# Tuning a minibinder against a putative pterin dehydratase

The target is a putative pterin-4-alpha-carbinolamine dehydratase from Chloroflexota, or possibly one domain of it.

Target sequence: MKELLYKSEIEAALADLHGWHYMKGCIVKTVKTEGFLKAISFVNSVAKLSEDQSHHPQISINFSKVSLCVTTHDAGGITKKDIELARKIDHIKC

Starting minibinder, 92 residues: SSLIIISQRVFKEGGHIFTYIKRKKGDDTEYTLRVTSSSGATLNVTGDRDEMREMASAMRAELNDDDDDDDDDDDDESIAFKLMLRLAKIFR

The two are predicted to dock like this:
């Protein structure tokens, strides 16, 4: 019943996170790494978290920059799943 | 100047959908390699020709030596295909 978060709830949750922004129905973050292998290592860590949580972001690599877009498509917006995945992603060393 | 698609290929293998896009970007060429898993998760990797080849070489070394063989004479599509297959090993 309380699956979707209101915009105010999203913004409050993002204030506790690092570098996440709400835009276009997604929460998004871009991470600059030291090189392509570091970007891949980060993506591998994100992929493992995503499998553990059964929740998958869109992931883009522009050589050393990794862009993530997280949303709950089935709900049509942002849910607590998105926030929890983003929180766990923030703990990955890069 | 705008990005102009020079070539695009889509193919399926091992439950993954692979998309190769070659674009003209001014005087340079940009490659986009997309791996879509059977669950619908997507990974997009972009770079120019030298970056794409560097990424392919780096992935070959990271995944260990026996998976494949890079040839100095491989064309851009062949190297891109190898890179996409290597990416699919970590992106399920």
């Amino acid at each position: 019943m309380k699956e979707l978060l209101y915009k105010s709830e999203i913004e409050a949750a993002l204030a506790d996170l690092h570098g996440w922004h709400y835009m276009k129905g997604c929460i998004v973050k871009t991470v600059k790494t030291e090189g392509f292998l570091k970007a891949i290592s980060f993506v591998n860590s994100v992929a493992k978290l995503s499998e553990d949580q059964s929740h998958h972001p869109q992931i883009s690599i522009n050589f050393s920059k990794v862009s993530l877009c997280v949303t709950t498509h089935d709900a049509g917006g942002i849910t607590k799943k998105d926030i929890e995945l983003a929180r766990k992603i923030d703990h990955i060393k890069c | 100047s705008s990005l102009i698609i020079i070539s695009q290929r889509v193919f399926k293998e091992g439950g993954h959908i692979f998309t190769y896009i070659k674009r003209k970007k001014g005087d340079d060429t940009e490659y986009t390699l997309r791996v879509t898993s059977s669950s619908g998760a997507t990974l997009n990797v972009t770079g120019d020709r030298d970056e794409m080849r560097e990424m392919a070489s780096a992935m070959r070394a990271e995944l260990n030596d026996d998976d494949d063989d890079d040839d100095d004479d491989d064309d851009d599509e062949s190297i891109a295909f190898k890179l996409m297959l290597r990416l699919a090993k970590i992106f399920r």

The site pairs an exposed strand edge, target Q58 to N62, with a helix carrying F36, L37 and I40. Target H56 and F63 flank the strand. The binder lays its fourth strand along that edge, making backbone hydrogen bonds through T42, N44 and T46, while its two helices cover the hydrophobic surface alongside.

Every structure and outcome here comes from computation rather than measurement. Each variant is compared with the current lead, initially the starting design, and mutations always refer to the binder.

## 1. D69E

Does D69E compromise binding?

Result: No, predicted binding is intact. This loop position has no lasting contact with the target as either aspartate or glutamate. The starting design remains the lead.

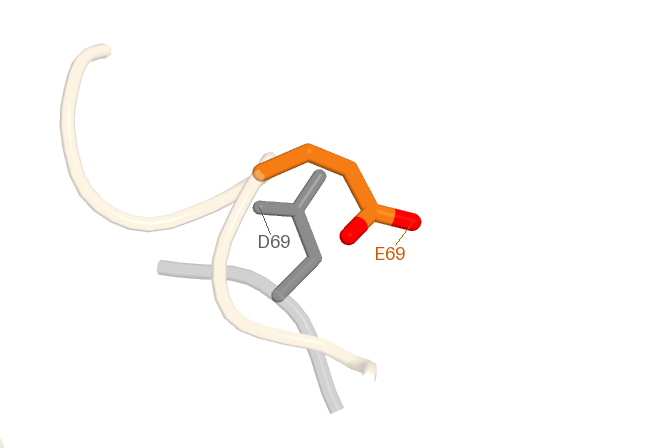
D69E, with the old side chain gray and the new one orange; target residues, blue in these close-ups, are too distant to appear. Throughout, dashed lines are the polar contacts of just the one model drawn; the discussion ignores those that don't recur across predictions.

## 2. S39K/N44T/T46S/E62L

Does S39K/N44T/T46S/E62L reduce the binder's affinity for the target?

Result: No, it raises the predicted affinity, and this variant becomes the current lead. Binder S39 only grazed target H56, whereas K39 reaches from its loop to form a salt bridge with target E51.

On the strand, T44 keeps the backbone bonds to target I59 and I61 and the contact with S60, and threonine generally suits strands better than asparagine. S46 keeps its backbone pairing, but its other hydrogen bond moves from target I61 to N62. In the first helix, L62 brushes target I40 where glutamate brushed L37, removing a charge from a greasy area. Any of the four could contribute.

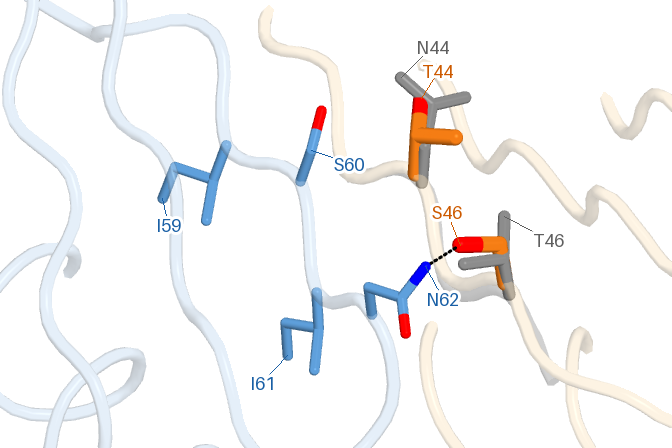
N44T and T46S beside target I59, S60, I61 and N62.

## 3. S46D/E54L/I90S

Could S46D/E54L/I90S give the binder a tighter hold?

Result: No, the modelled hold is looser, so the lead stands. D46 hydrogen-bonds to target S60 instead of N62 and loses the backbone bond to F63. In the first helix, L54 gives up the contact that glutamate made with target F63. In the second, S90 trades packing against target I40 for a hydrogen bond to N44.

Binder F91 gains contacts with target V43 and A47, apparently without making up the difference. The cost cannot be pinned on one mutation.

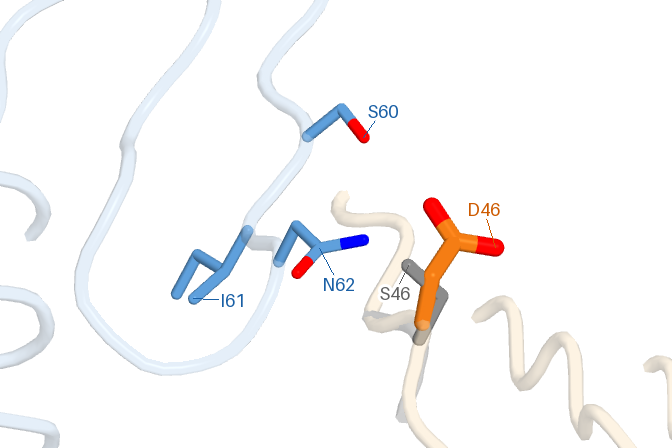
S46D near target S60, I61 and N62.

## 4. L3E

Imagine the current lead with only L3E added. How would its affinity compare?

Result: Predicted affinity is roughly unchanged. Neither side chain engages the target from this spot near the binder's N-terminus, so the new charge has no partner there. The mutation is not kept.

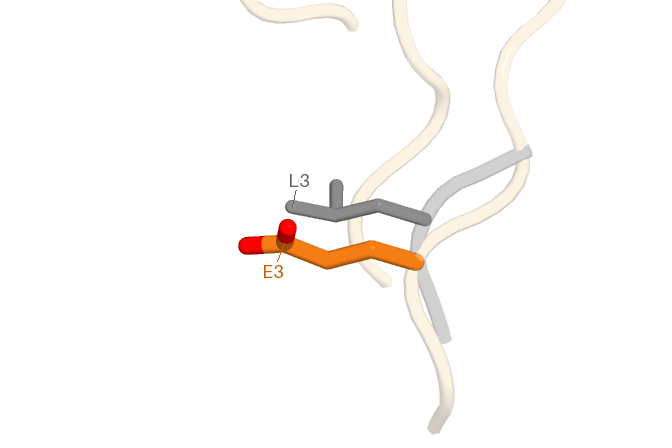
L3E, with no target residue close enough to draw.

## 5. G14D/L33V/D48P/K89Q

Is binding compromised by G14D/L33V/D48P/K89Q?

Result: Yes, predicted binding weakens, and the variant is dropped. None of these positions contacts the target steadily, before or after. Yet binder S46 loses its hydrogen bonds to target N62 and F63, while binder F91 picks up I59.

The effect is probably indirect. P48 places a residue with no backbone NH in the pairing strand, and replacing loop G14 or third-strand L33 might strain the fold. The contacts don't settle it.

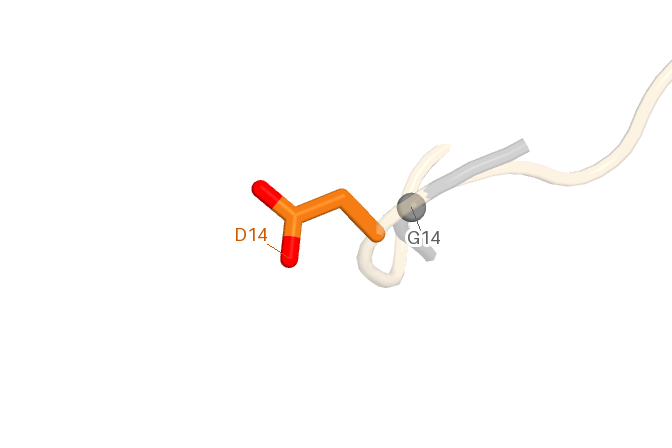
G14D, with no target residue within drawing range.

## 6. I90R

Does I90R lower the affinity?

Result: No, it leaves the predicted affinity about where it was. Isoleucine rested against target I40, while arginine only skims target N44. Neighbouring binder F91 now covers target I40, V43 and N44, which may compensate. The lead keeps I90.

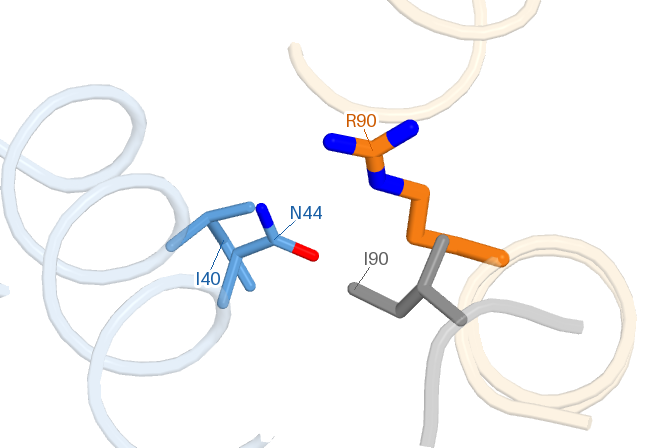
I90R beside target I40 and N44.

## 7. K25V

Could K25V tighten the binder's grip?

Result: No, the computed grip stays similar. Valine suits a strand, but this position on the binder's second strand makes no sustained target contact with either residue. K25 stays.

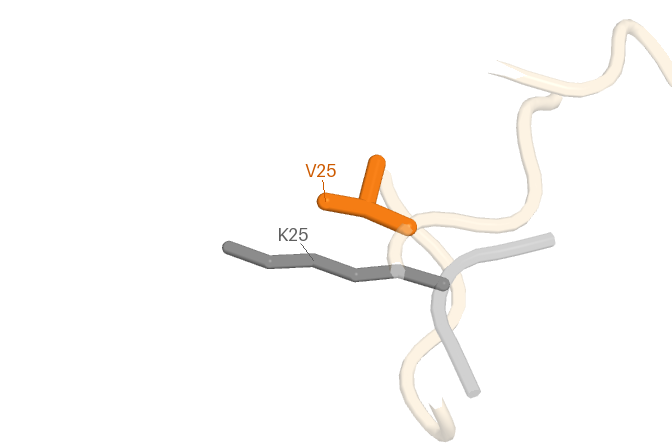
K25V, with no target residue near enough to show.

## 8. I4V/T42V/L63M

Suppose a variant differs from the lead only by I4V/T42V/L63M. How does its affinity compare?

Result: Predicted affinity is higher, making this the new lead. Only position 42 contacts the target, and valine keeps threonine's backbone bond to target I59. Position 4 in the first strand and position 63 in the first helix stay out of the interface.

The contacts don't explain the gain. Subtle changes in strand stability or internal packing are possible, and all three mutations carry forward.

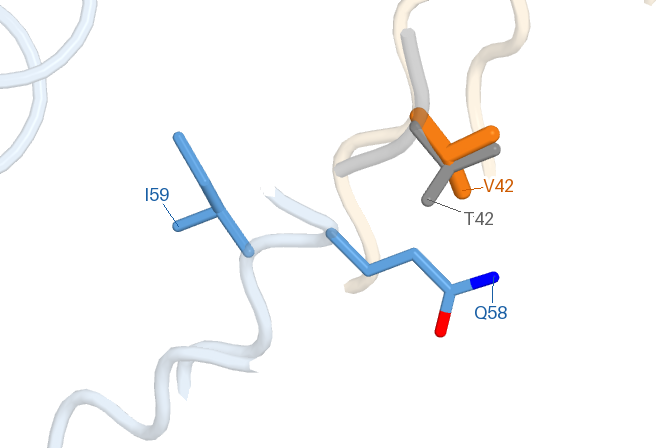
T42V alongside target Q58 and I59.

## 9. E51Q

Does E51Q get in the way of binding?

Result: No, binding is expected to hold steady. Binder E51, in the first helix, lies against target F63, and glutamine does the same. The negative charge seems unnecessary for this contact. The lead is unchanged.

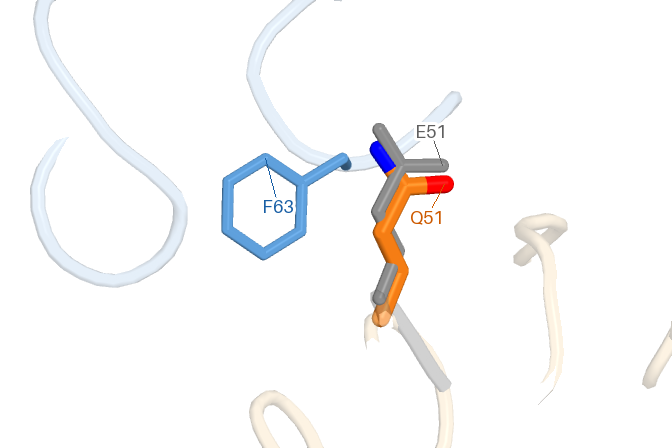
E51Q next to target F63.

## 10. E51M

Does E51M cost the binder any affinity?

Result: No, predicted affinity is about the same. Methionine also leans on target F63, while binder S46 swaps its backbone bond with F63 for one to N62. A greasier side chain brings no evident reward here, and the lead retains E51.

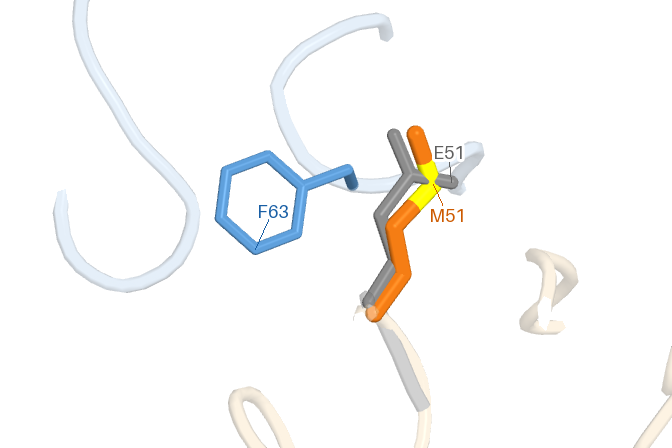
E51M next to target F63.

## 11. E51Y/E54F/M55V/A58L

Might E51Y/E54F/M55V/A58L make for a firmer hold?

Result: No, the predicted hold is far looser, and the variant is discarded. In the lead, these first-helix residues form one face: E51 and E54 meet target F63, M55 spans F36 and F63, and A58 sits against F36 and L37.

The variant cannot be placed reliably on the target, so its contacts are unknown. Two aromatic rings and a leucine may crowd the surface, while valine is shorter than methionine and less suited to a helix.

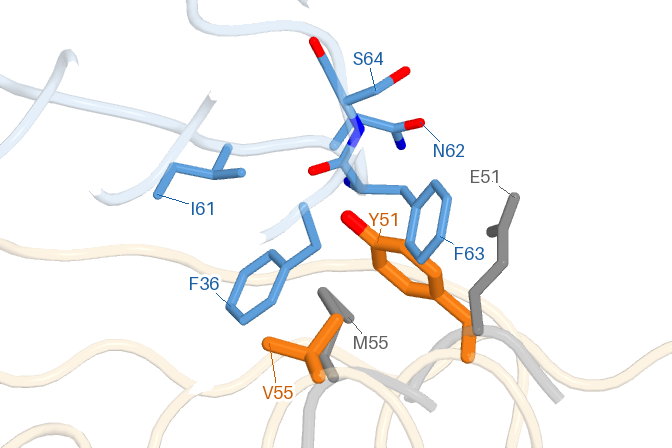
E51Y and M55V with target F36, I61, N62, F63 and S64.

## 12. E51P/E54K/F91L

Picture the lead carrying E51P/E54K/F91L. Where does its affinity land?

Result: Predicted affinity is comparable, and the lead stays. P51 and K54 make only glancing contact with target F63, and L91, in the terminal loop, loses phenylalanine's contact with I59. Binder S46 also loses its bonds to target N62 and F63, while V42 gains a contact with Q58.

These peripheral contacts appear negotiable. That also suggests the same S46 losses cannot alone explain variant 5.

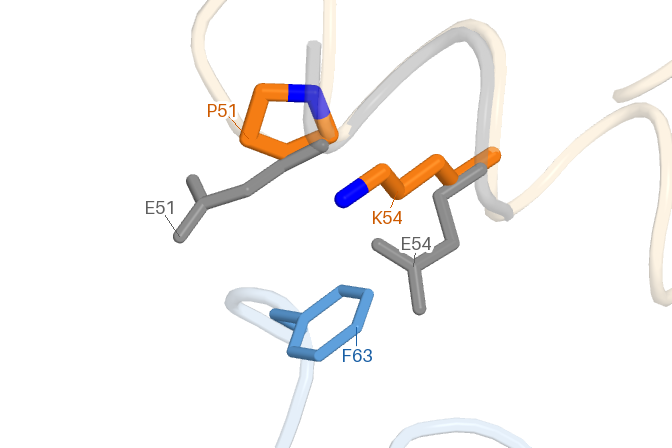
E51P and E54K around target F63.

## 13. L43P/E54Q/M55L/F91L

Is L43P/E54Q/M55L/F91L a problem for binding?

Result: Yes, predicted binding is severely compromised, with no dependable binding arrangement, and the variant is set aside. In the lead, L43 nestles against target I59 and I61 from the middle of the pairing strand, where proline would probably distort the backbone.

M55L may also disturb the fit against target F36 and F63. Changes at binder E54 and F91 were tolerated in variant 12, making them weaker suspects, though nothing is isolated here.

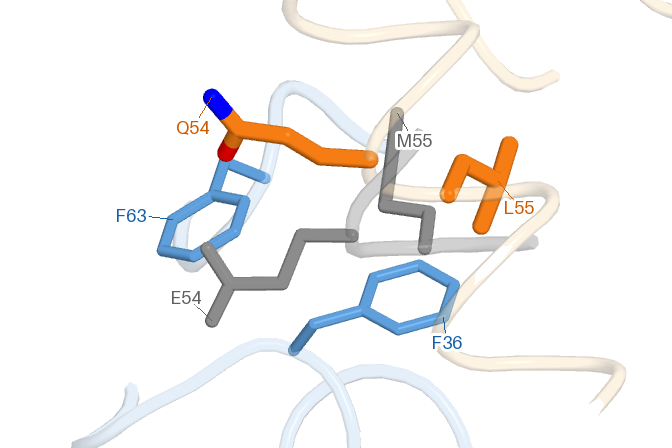
M55L and E54Q near target F36 and F63.

## 14. L83F

Does L83F weaken the binder's affinity?

Result: No, it raises the predicted affinity, and the variant takes the lead. L83, in the second helix, had no stable target contact. Phenylalanine reaches target F36, and the meeting of the two aromatic side chains plausibly fills out the hydrophobic interface.

This single mutation earns the credit, even though binder M59 loses contact with target F36 and S46 loses its backbone bond to F63.

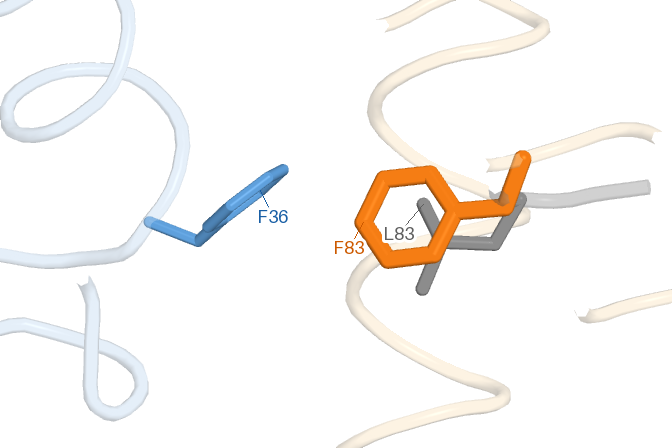
L83F beside target F36.

## 15. M55L/F83Y/L87Q/I90L

Could M55L/F83Y/L87Q/I90L strengthen the hold?

Result: No, the modelled hold is much weaker, with no trustworthy placement on the target, so the lead stands. Y83 adds a hydroxyl where phenylalanine met target F36, Q87 puts an amide where leucine grazed I40, and L90 reshapes the side chain that met V43.

Polar groups may be costly against this oily patch. However, this is also the third variant to replace binder M55 and fare very poorly, always alongside other mutations.

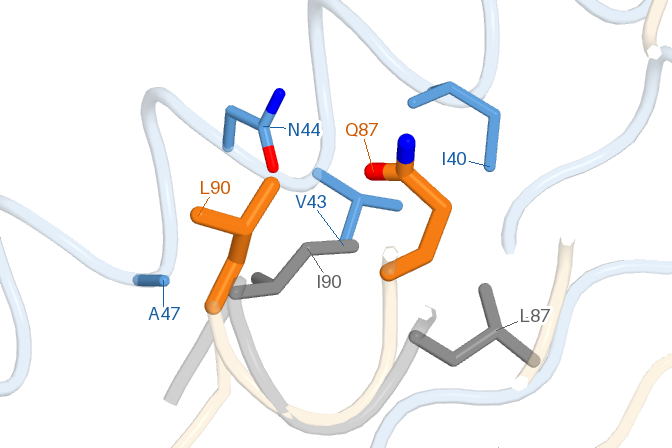
I90L and L87Q near target I40, V43, N44 and A47.

## 16. E54P/M59K/R92V

Imagine adding E54P/M59K/R92V to the lead. How would the affinity compare?

Result: Predicted affinity is far lower, and the variant is not kept. P54 still touches target F63, but K59 abandons methionine's contact with I40, and V92 loses arginine's faint contact with target E51. Binder L87 now meets I40, yet the K39 salt bridge, V45's packing against target I61 and S46's bond to N62 all disappear.

Lysine is a poor match for a hydrophobic patch, and proline may bend the first helix. Either could account for such widespread losses.

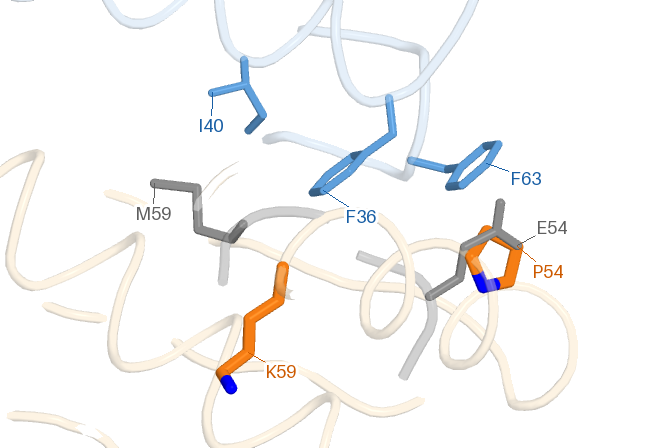
E54P and M59K with target F36, I40 and F63.

## The final design and what the target favors

Variant 14 is the best overall, with far stronger predicted binding than the start and a confidently modelled interface. It carries I4V/S39K/T42V/N44T/T46S/E62L/L63M/L83F.

Final sequence: SSLVIISQRVFKEGGHIFTYIKRKKGDDTEYTLRVTSSKGAVLTVSGDRDEMREMASAMRALMNDDDDDDDDDDDDESIAFKFMLRLAKIFR

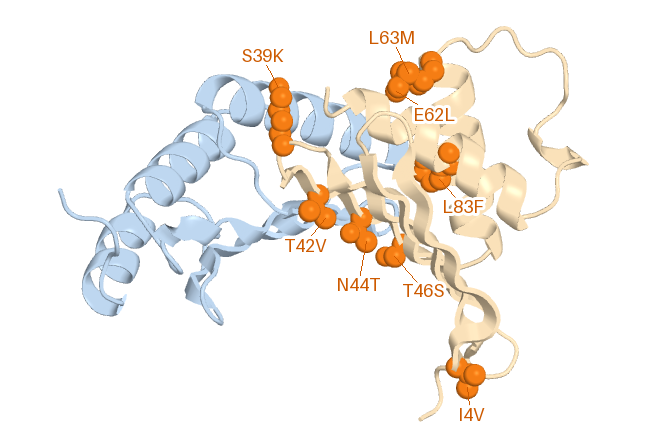
The final complex, with the target pale blue, the binder pale orange and the side chains that differ from the start as orange spheres.

The predictions favor an unbroken binder strand from 42 to 46, hydrogen-bonded to the backbone of target I59 and I61. Strand-friendly V42 and T44 fit here, hydrophobic L43 and V45 cover the target's isoleucines, and small, polar S46 reaches N62. At the rim, K39 supplies a positive partner for target E51.

Beside the strand, they favor nonpolar cover for target F36, L37, I40 and F63: flexible M55 and M59, small A58, L62 and aromatic F83. Only F83's benefit is demonstrated alone. Binder positions 51 and 90 tolerate varied side chains, and single changes away from the interface make little difference.

The predictions argue against proline in the pairing strand or within the first helix at 54, polar or charged groups facing the hydrophobic patch, crowding the first helix's contact face, and replacing M55. Each of these warnings rests on mutations made in combination.